# Interface replacements in a minibinder against the TNT 1-94 Pol polyprotein

The target is the retrovirus-related Pol polyprotein from transposon TNT 1-94 of Mesangiospermae.

Target sequence: MEGETIKIMNQDLVRLDRFDGSNFTRWQDKVTFLFTALKIFYILDPTLAPLPEPKENDTPQVVAARKKREKDELICRGHILNALSDRLYDLYTNTYSTREIWEALENKYKAEEEVPKSFSFLNT

Starting minibinder sequence: SEKEREKKIMSLAQELIELLLIFGPFGTKEFKIVMKGLNNIKNMSNEKRKKLMEYVRDFAEDNGSMFDVIFETIDKILGLL

Computed backbone of the complex, before any changes:
Amino acid sequence: MEGETIKIMNQDLVRLDRFDGSNFTRWQDKVTFLFTALKIFYILDPTLAPLPEPKENDTPQVVAARKKREKDELICRGHILNALSDRLYDLYTNTYSTREIWEALENKYKAEEEVPKSFSFLNT
Amino acid sequence: SEKEREKKIMSLAQELIELLLIFGPFGTKEFKIVMKGLNNIKNMSNEKRKKLMEYVRDFAEDNGSMFDVIFETIDKILGLL
Repeated sequence: MEGETIKIMNQDLVRLDRFDGSNFTRWQDKVTFLFTALKIFYILDPTLAPLPEPKENDTPQVVAARKKREKDELICRGHILNALSDRLYDLYTNTYSTREIWEALENKYKAEEEVPKSFSFLNT
Repeated sequence: SEKEREKKIMSLAQELIELLLIFGPFGTKEFKIVMKGLNNIKNMSNEKRKKLMEYVRDFAEDNGSMFDVIFETIDKILGLL
């Protein structure tokens, strides 16, 4: 059941217009919805710890969890890059960290859409 | 035996620590409380251990953890108490 839902959602998102610098909040909301449904949004949490190094004494459950996190990071990177215009794709394709890409886009485009309360007050 | 049960509780607690390091939000006050509690579980009564497991479950749910292995590990510990 979850596998079929994930498949359907991935197909739908691949058909969406790619982010080109306009409507960032709407675009970010759609990516956030996808990652939440896929249970991979935690990858983008700025407080997520670095992946611990493997140990010989790791249980099979810990080994599997590490592999899951590695897979989740690759999936997040692929979806974000594929949801960018060609220009933005080229800009970020050499940035390894998915979280860095996400934060850079947020810092550039989300700040442009939000008016700080103190700044807005002063402009009246 | 009680000794074997205690050994398994300690092993599962260590596994839970490792899982939280892989998936959990690092650096929050709540995360530090969870990790301190888990590292001290040997010195807790079973009543305090139950309260710790409830706190860890609430923490995992509140921070968007959907990973069944975390909740299964919590339940395994609770079943030994």

All structures and binding outcomes described here are computed predictions, and none comes from an assay.

## Step 1: L19M/I22Y

In the binder's first helix, Leu19 rests on target Val62, while Ile22 lies against target Leu51, Pro52, Ala65 and Arg69 and hydrogen-bonds to Arg69 through its backbone. Predicted affinity for the L19M/I22Y variant drops sharply, so the starting design remains the template, the best design so far.

No reliable bound arrangement emerges. Tyrosine may be too bulky for the space around Ile22, although the effects of the two replacements cannot be separated.

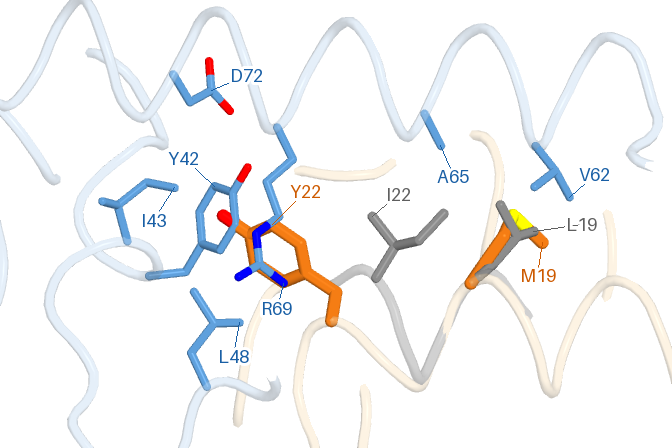
L19M/I22Y laid onto the template's pose near target Val62, Ala65 and Arg69, with old side chains gray, new ones orange and target residues blue. In every panel, a dashed line is a polar contact in that particular model; the text follows the consensus of the predictions, so the two can differ.

## Step 2: I22E

This step changes only binder Ile22, which sits between target loop residues Leu51 and Pro52 and helix residues Ala65 and Arg69. I22E is predicted to be a strongly affinity-reducing change, and the template is kept.

The binder has no dependable placement. Enclosing a carboxylate among largely nonpolar groups probably costs more than any attraction to target Arg69 repays.

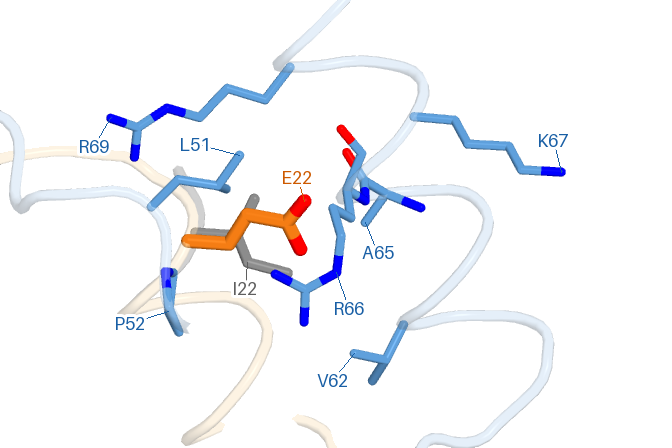
I22E laid onto the template's pose among target Leu51, Pro52, Ala65 and Arg69.

## Step 3: E18H/F23V

On the binder's first helix, Glu18 forms a salt bridge with target Lys55 and touches Val62, and Phe23 lies against target Tyr42 and Ala65. Given E18H/F23V, the variant is expected to fall far short of the template in binding, and it is set aside.

The complex is no longer well defined. Histidine removes the negative charge and valine offers much less surface than a phenyl ring, so either could be responsible.

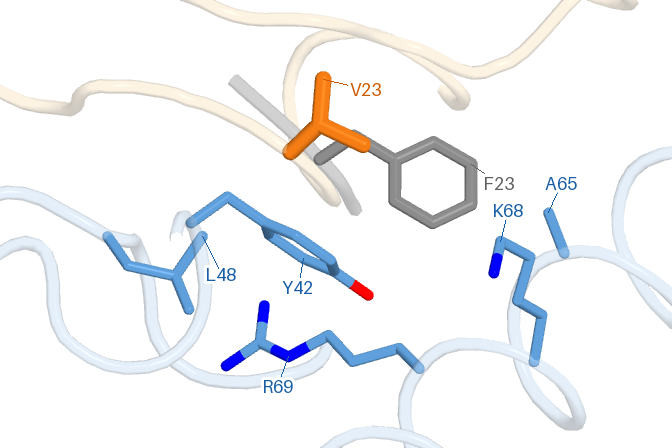
F23V laid onto the template's pose beside target Tyr42, Ala65 and Lys68.

## Step 4: F26A

Phe26, in the loop after the binder's first helix, contacts target Ala49 and shares a backbone hydrogen bond with target Thr47. The binder bearing F26A is predicted to stick better than the template and takes its place.

Ala26 keeps the hydrogen bond but gives up the Ala49 contact, and binder Gly27 now also bonds to the Thr47 backbone. Binder Glu15 and Phe23 gain contacts with target Thr59 and Lys68, respectively, while binder Met66 slips away from target Lys39. The smaller side chain plausibly lets the two loops settle closer together.

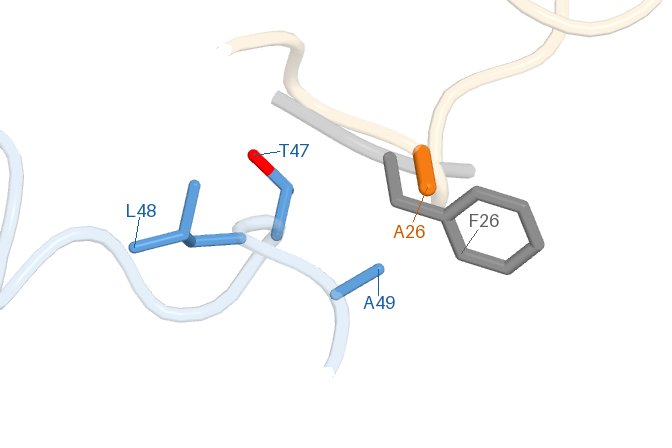
F26A beside target Thr47, Leu48 and Ala49.

## Step 5: L21I/G27N

Binder Leu21, in the first helix, only grazes target Pro52 and Arg69, and binder Gly27 pairs with the backbone of target Thr47. With L21I/G27N, the binder is predicted to bind about as before, and the template is unchanged.

Ile21 makes fuller contact with Pro52, whereas Asn27 has no lasting contact with the target. A gain may be offsetting a loss, or both may matter little.

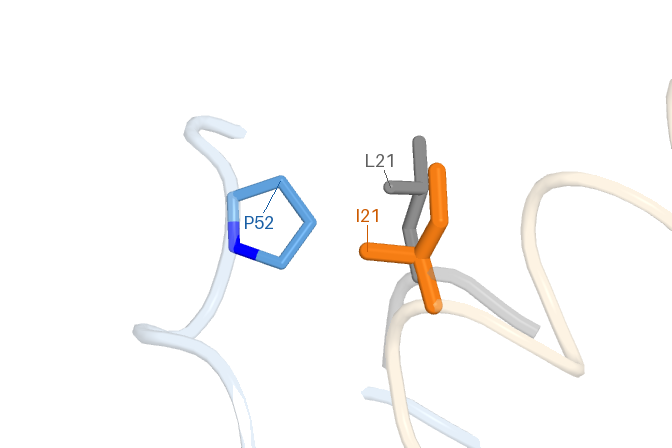
L21I next to target Pro52.

## Step 6: E15R

Here E15R is examined, at a first-helix position where the binder's glutamate touches target Thr59 and Gln61. Predicted binding is greatly diminished, and Glu15 is retained.

The variant cannot be placed with confidence. Arginine's length or reversed charge may be at fault, but Glu15 has no salt bridge with the target to lose, and its contacts do not explain so large an effect.

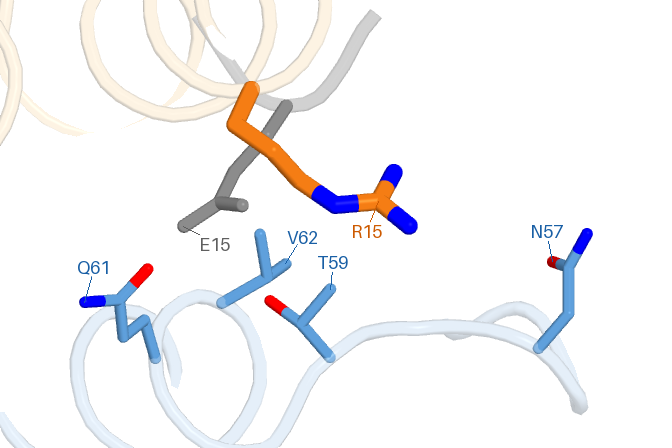
E15R near target Asn57, Thr59, Gln61 and Val62.

## Step 7: I22V/V69N

Binder Ile22 occupies a pocket lined by target Leu51, Pro52, Ala65, Arg66 and Arg69, and Val69 in the binder's fourth helix touches target Gln61. Predicted affinity for the I22V/V69N variant falls steeply, and neither replacement is kept.

No clear binding mode remains. Valine is one carbon smaller than isoleucine and may underfill the pocket, though asparagine, a poor helix former, could also contribute.

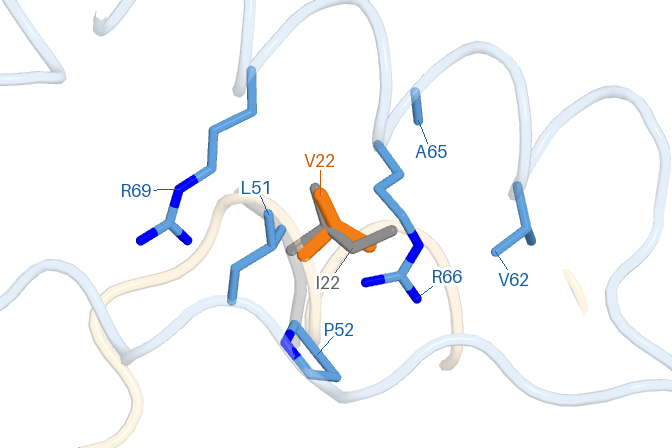
I22V among target Leu51, Pro52, Ala65, Arg66 and Arg69.

## Step 8: V69T

Binder Val69, which leans on target Gln61, becomes threonine. In the modelled complex, V69T is roughly an affinity-neutral change, and the template keeps valine.

Thr69 preserves the Gln61 contact. The two side chains have nearly the same branched shape, and a hydroxyl appears acceptable beside the polar glutamine.

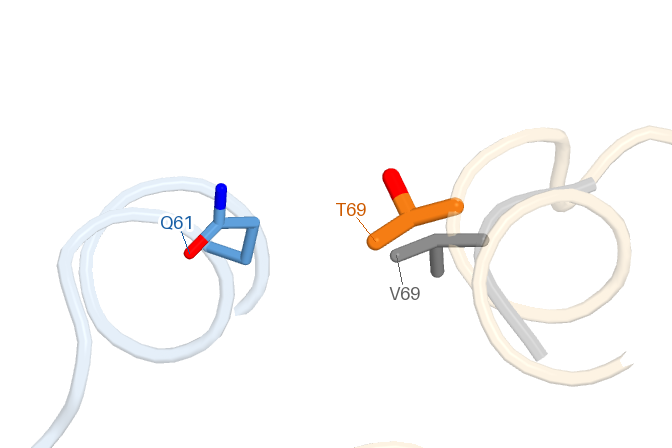
V69T next to target Gln61.

## Step 9: L19Y/I22Y

Tyrosines replace binder Leu19, which contacts target Val62, and binder Ile22, which fills the pocket between target Leu51 and Arg69. Given L19Y/I22Y, the variant is expected to bind far less well than the template, which stands.

The binder's position becomes uncertain. I22Y is shared with step 1, making a crowded pocket a reasonable suspicion, but this pair does not reveal what Tyr19 itself does.

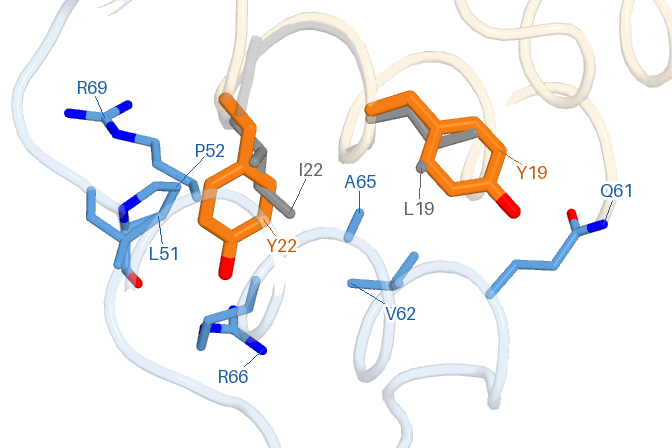
L19Y/I22Y laid onto the template's pose near target Leu51, Pro52, Val62 and Arg69.

## Step 10: L19H/G27Q

Binder Leu19 covers target Val62, and binder Gly27 hydrogen-bonds to the backbone of target Thr47. The binder bearing L19H/G27Q is predicted to stick far worse than the template and is not carried forward.

No trustworthy complex results. Because asparagine at position 27 is tolerated alongside L21I, a polar histidine against nonpolar Val62 seems the likelier cause, although glutamine is not excluded.

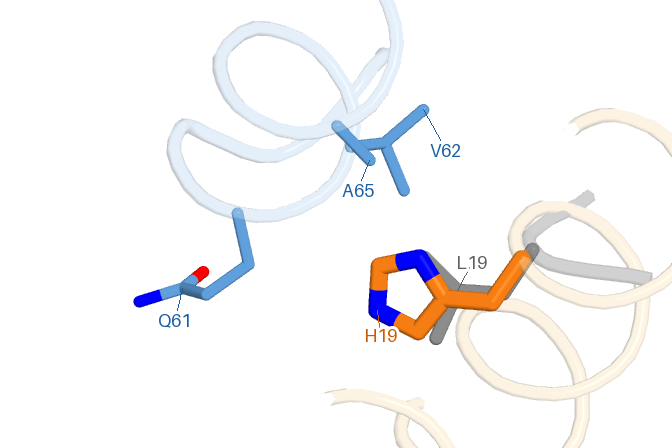
L19H facing target Gln61, Val62 and Ala65.

## Step 11: A26Y/V69Q

Binder Ala26 bonds to the backbone of target Thr47, and binder Val69 touches target Gln61. With A26Y/V69Q, the binder is expected to bind less readily, so the template stays.

Gln69 still meets Gln61, and Tyr26 keeps the backbone bond while reaching target Ala49. However, binder Gly27 loses its hydrogen bond to Thr47, and binder Thr28 loses contact with the same residue. This resembles the Phe26 arrangement, suggesting that a ring here holds the rest of the loop away.

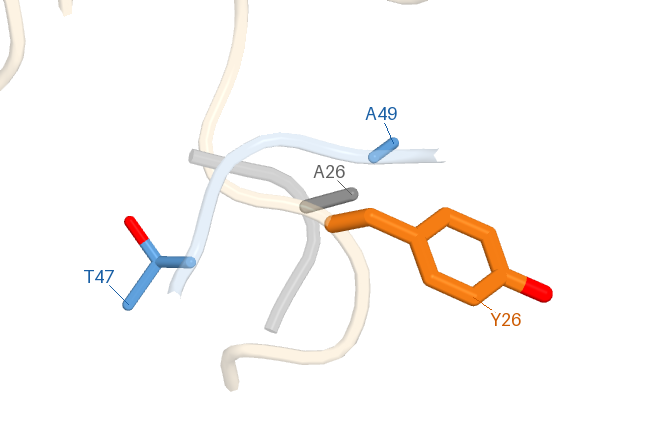
A26Y beside target Thr47 and Ala49.

## Step 12: E15M/I22T

This step examines E15M/I22T, altering binder Glu15 beside target Thr59 and Gln61, and binder Ile22 in the target's Leu51–Arg69 pocket. Computed binding is severely diminished, and the pair is dropped.

The variant has no convincing docked position. Threonine is smaller and more polar than isoleucine and probably suits the pocket poorly, but the loss of Glu15 may also count.

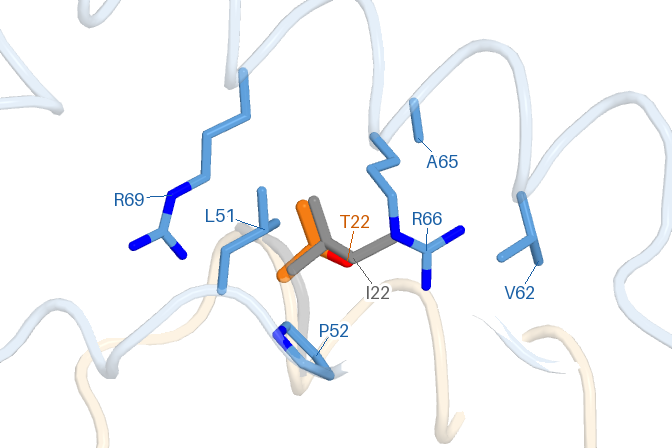
I22T laid onto the template's pose among target Leu51, Pro52, Ala65 and Arg69.

## Step 13: F23Y/P25D

Binder Phe23 lies against target Tyr42, Ala65 and Lys68, while Pro25 in the binder loop just brushes target Thr47. Predicted affinity for the F23Y/P25D variant goes down, leaving the template in place.

Tyr23 hydrogen-bonds to the Ala65 backbone and Asp25 to Thr47, but Tyr23 lacks the Lys68 contact and binder Thr28 parts from Thr47. The new bonds may not repay the lost packing and the cost of stripping water from polar groups.

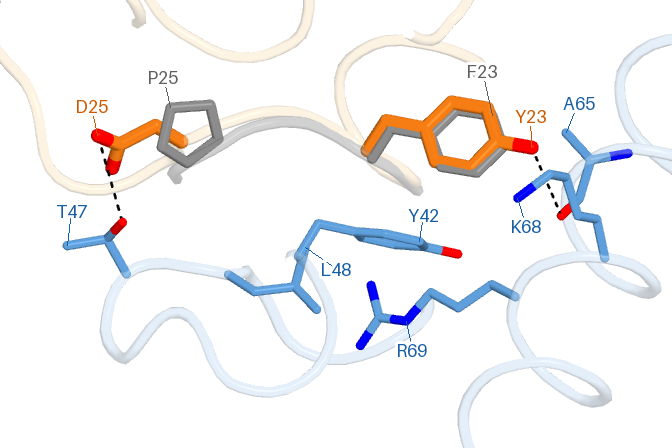
F23Y/P25D with target Tyr42, Thr47, Ala65 and Lys68.

## Step 14: E18D/L19Y

Binder Glu18 forms a salt bridge with target Lys55, close to the like-charged target Asp58, and both it and binder Leu19 touch target Val62. Given E18D/L19Y, the variant is expected to surpass the template in binding, and it becomes the new template.

Asp18 keeps the same partners, while Tyr19 spreads over target Gln61, Val62 and Ala65. Binder Glu15 gains contact with Val62, and binder Thr28 and Val69 lose theirs with target Thr47 and Gln61. Broader coverage of the target helix is a likely reason, though neither replacement is tested alone. The tolerance of Tyr19 also points to Tyr22 as the problem in step 9.

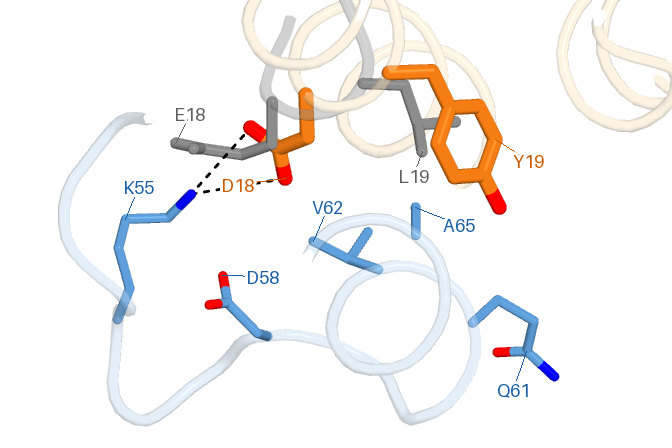
E18D/L19Y with target Lys55, Asp58, Gln61, Val62 and Ala65.

## Step 15: A26L/F67L

In this template, binder Ala26 bonds to target Thr47 and touches Ala49, while Phe67, in a later binder loop, rests on target Tyr42 and Lys68. The binder bearing A26L/F67L is predicted to stick much worse than the template and is discarded.

Leu26 keeps alanine's contacts, but Leu67 makes no persistent contact with the target. Loss of the aromatic packing at position 67 is therefore the more probable cause.

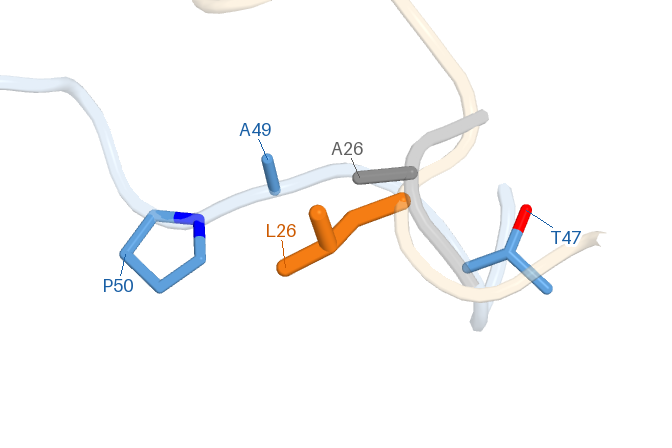
A26L beside target Thr47, Ala49 and Pro50.

## Step 16: G64L/M66Q

Among the binder's loop residues, Gly64 has no stable target contact and Met66 only skims target Lys39. With G64L/M66Q, the binder is predicted to bind far more readily, and both replacements enter the template.

Gln66 hydrogen-bonds to the Lys39 backbone, and binder Thr28 regains contact with target Thr47. The amide, which unlike methionine's side chain can donate a hydrogen bond, may anchor this loop. Leu64 does not steadily engage the target but could restrict the loop's flexibility, so the credit cannot be assigned to either alone.

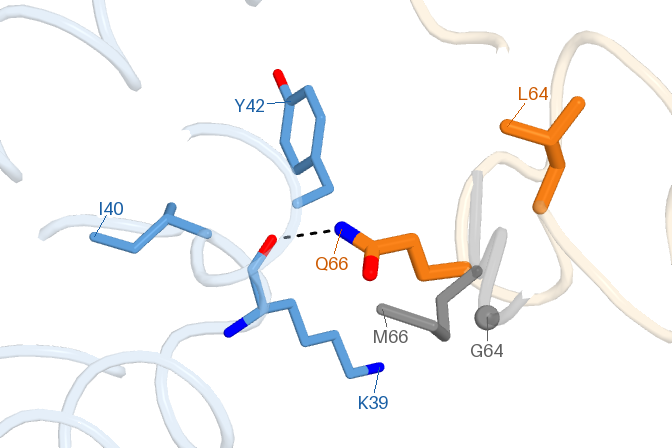
G64L/M66Q near target Lys39, Ile40 and Tyr42.

## Step 17: F67Y

Here F67Y adds a hydroxyl to the binder ring that lies against target Tyr42 and Lys68. Modelled binding is greatly diminished, and Phe67 is retained.

Tyr67 keeps the Lys68 contact but loses Tyr42, and binder Glu15 loses a hydrogen bond to target Thr59. The hydroxyl may displace the ring and shift the binder as a whole.

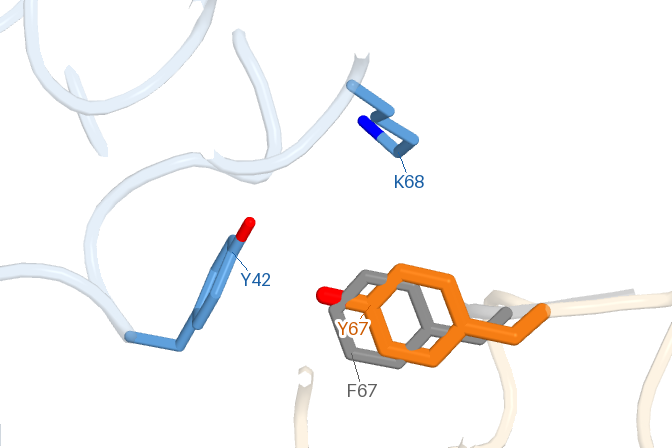
F67Y beside target Tyr42 and Lys68.

## The final design and the target's preferences

The best design in the series carries E18D/L19Y/F26A/G64L/M66Q. Its interface is modelled with confidence, and its predicted binding is far better than that of the start.

Final sequence: SEKEREKKIMSLAQELIDYLLIFGPAGTKEFKIVMKGLNNIKNMSNEKRKKLMEYVRDFAEDNLSQFDVIFETIDKILGLL

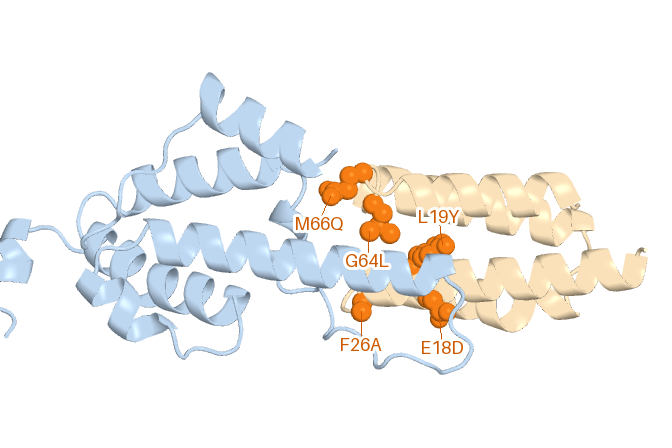
The final complex, with the target pale blue, the binder pale orange and the side chains that differ from the start as orange spheres.

The predictions favor a nonpolar core of binder Ile22, in the pocket formed by target Leu51, Pro52, Ala65, Arg66 and Arg69, with binder Phe23 and Phe67 against target Tyr42 and Lys68. Every variant that alters this core fares worse, although only I22E and F67Y are tested singly. Beside it, they favor Tyr19 across target Gln61, Val62 and Ala65, together with Asp18 facing target Lys55 and Glu15 at target Thr59.

In the binder's loops, the predictions favor a small residue at 26, allowing close backbone pairing with target Thr47, and Gln66 bonded to the backbone of target Lys39, in company with binder Leu64. Binder positions 21 and 69 appear to tolerate conservative replacements. The changes to avoid, on these predictions, are an aromatic ring at 26, arginine at 15, probably histidine at 19, and smaller, bulkier or more polar side chains at 22, 23 and 67.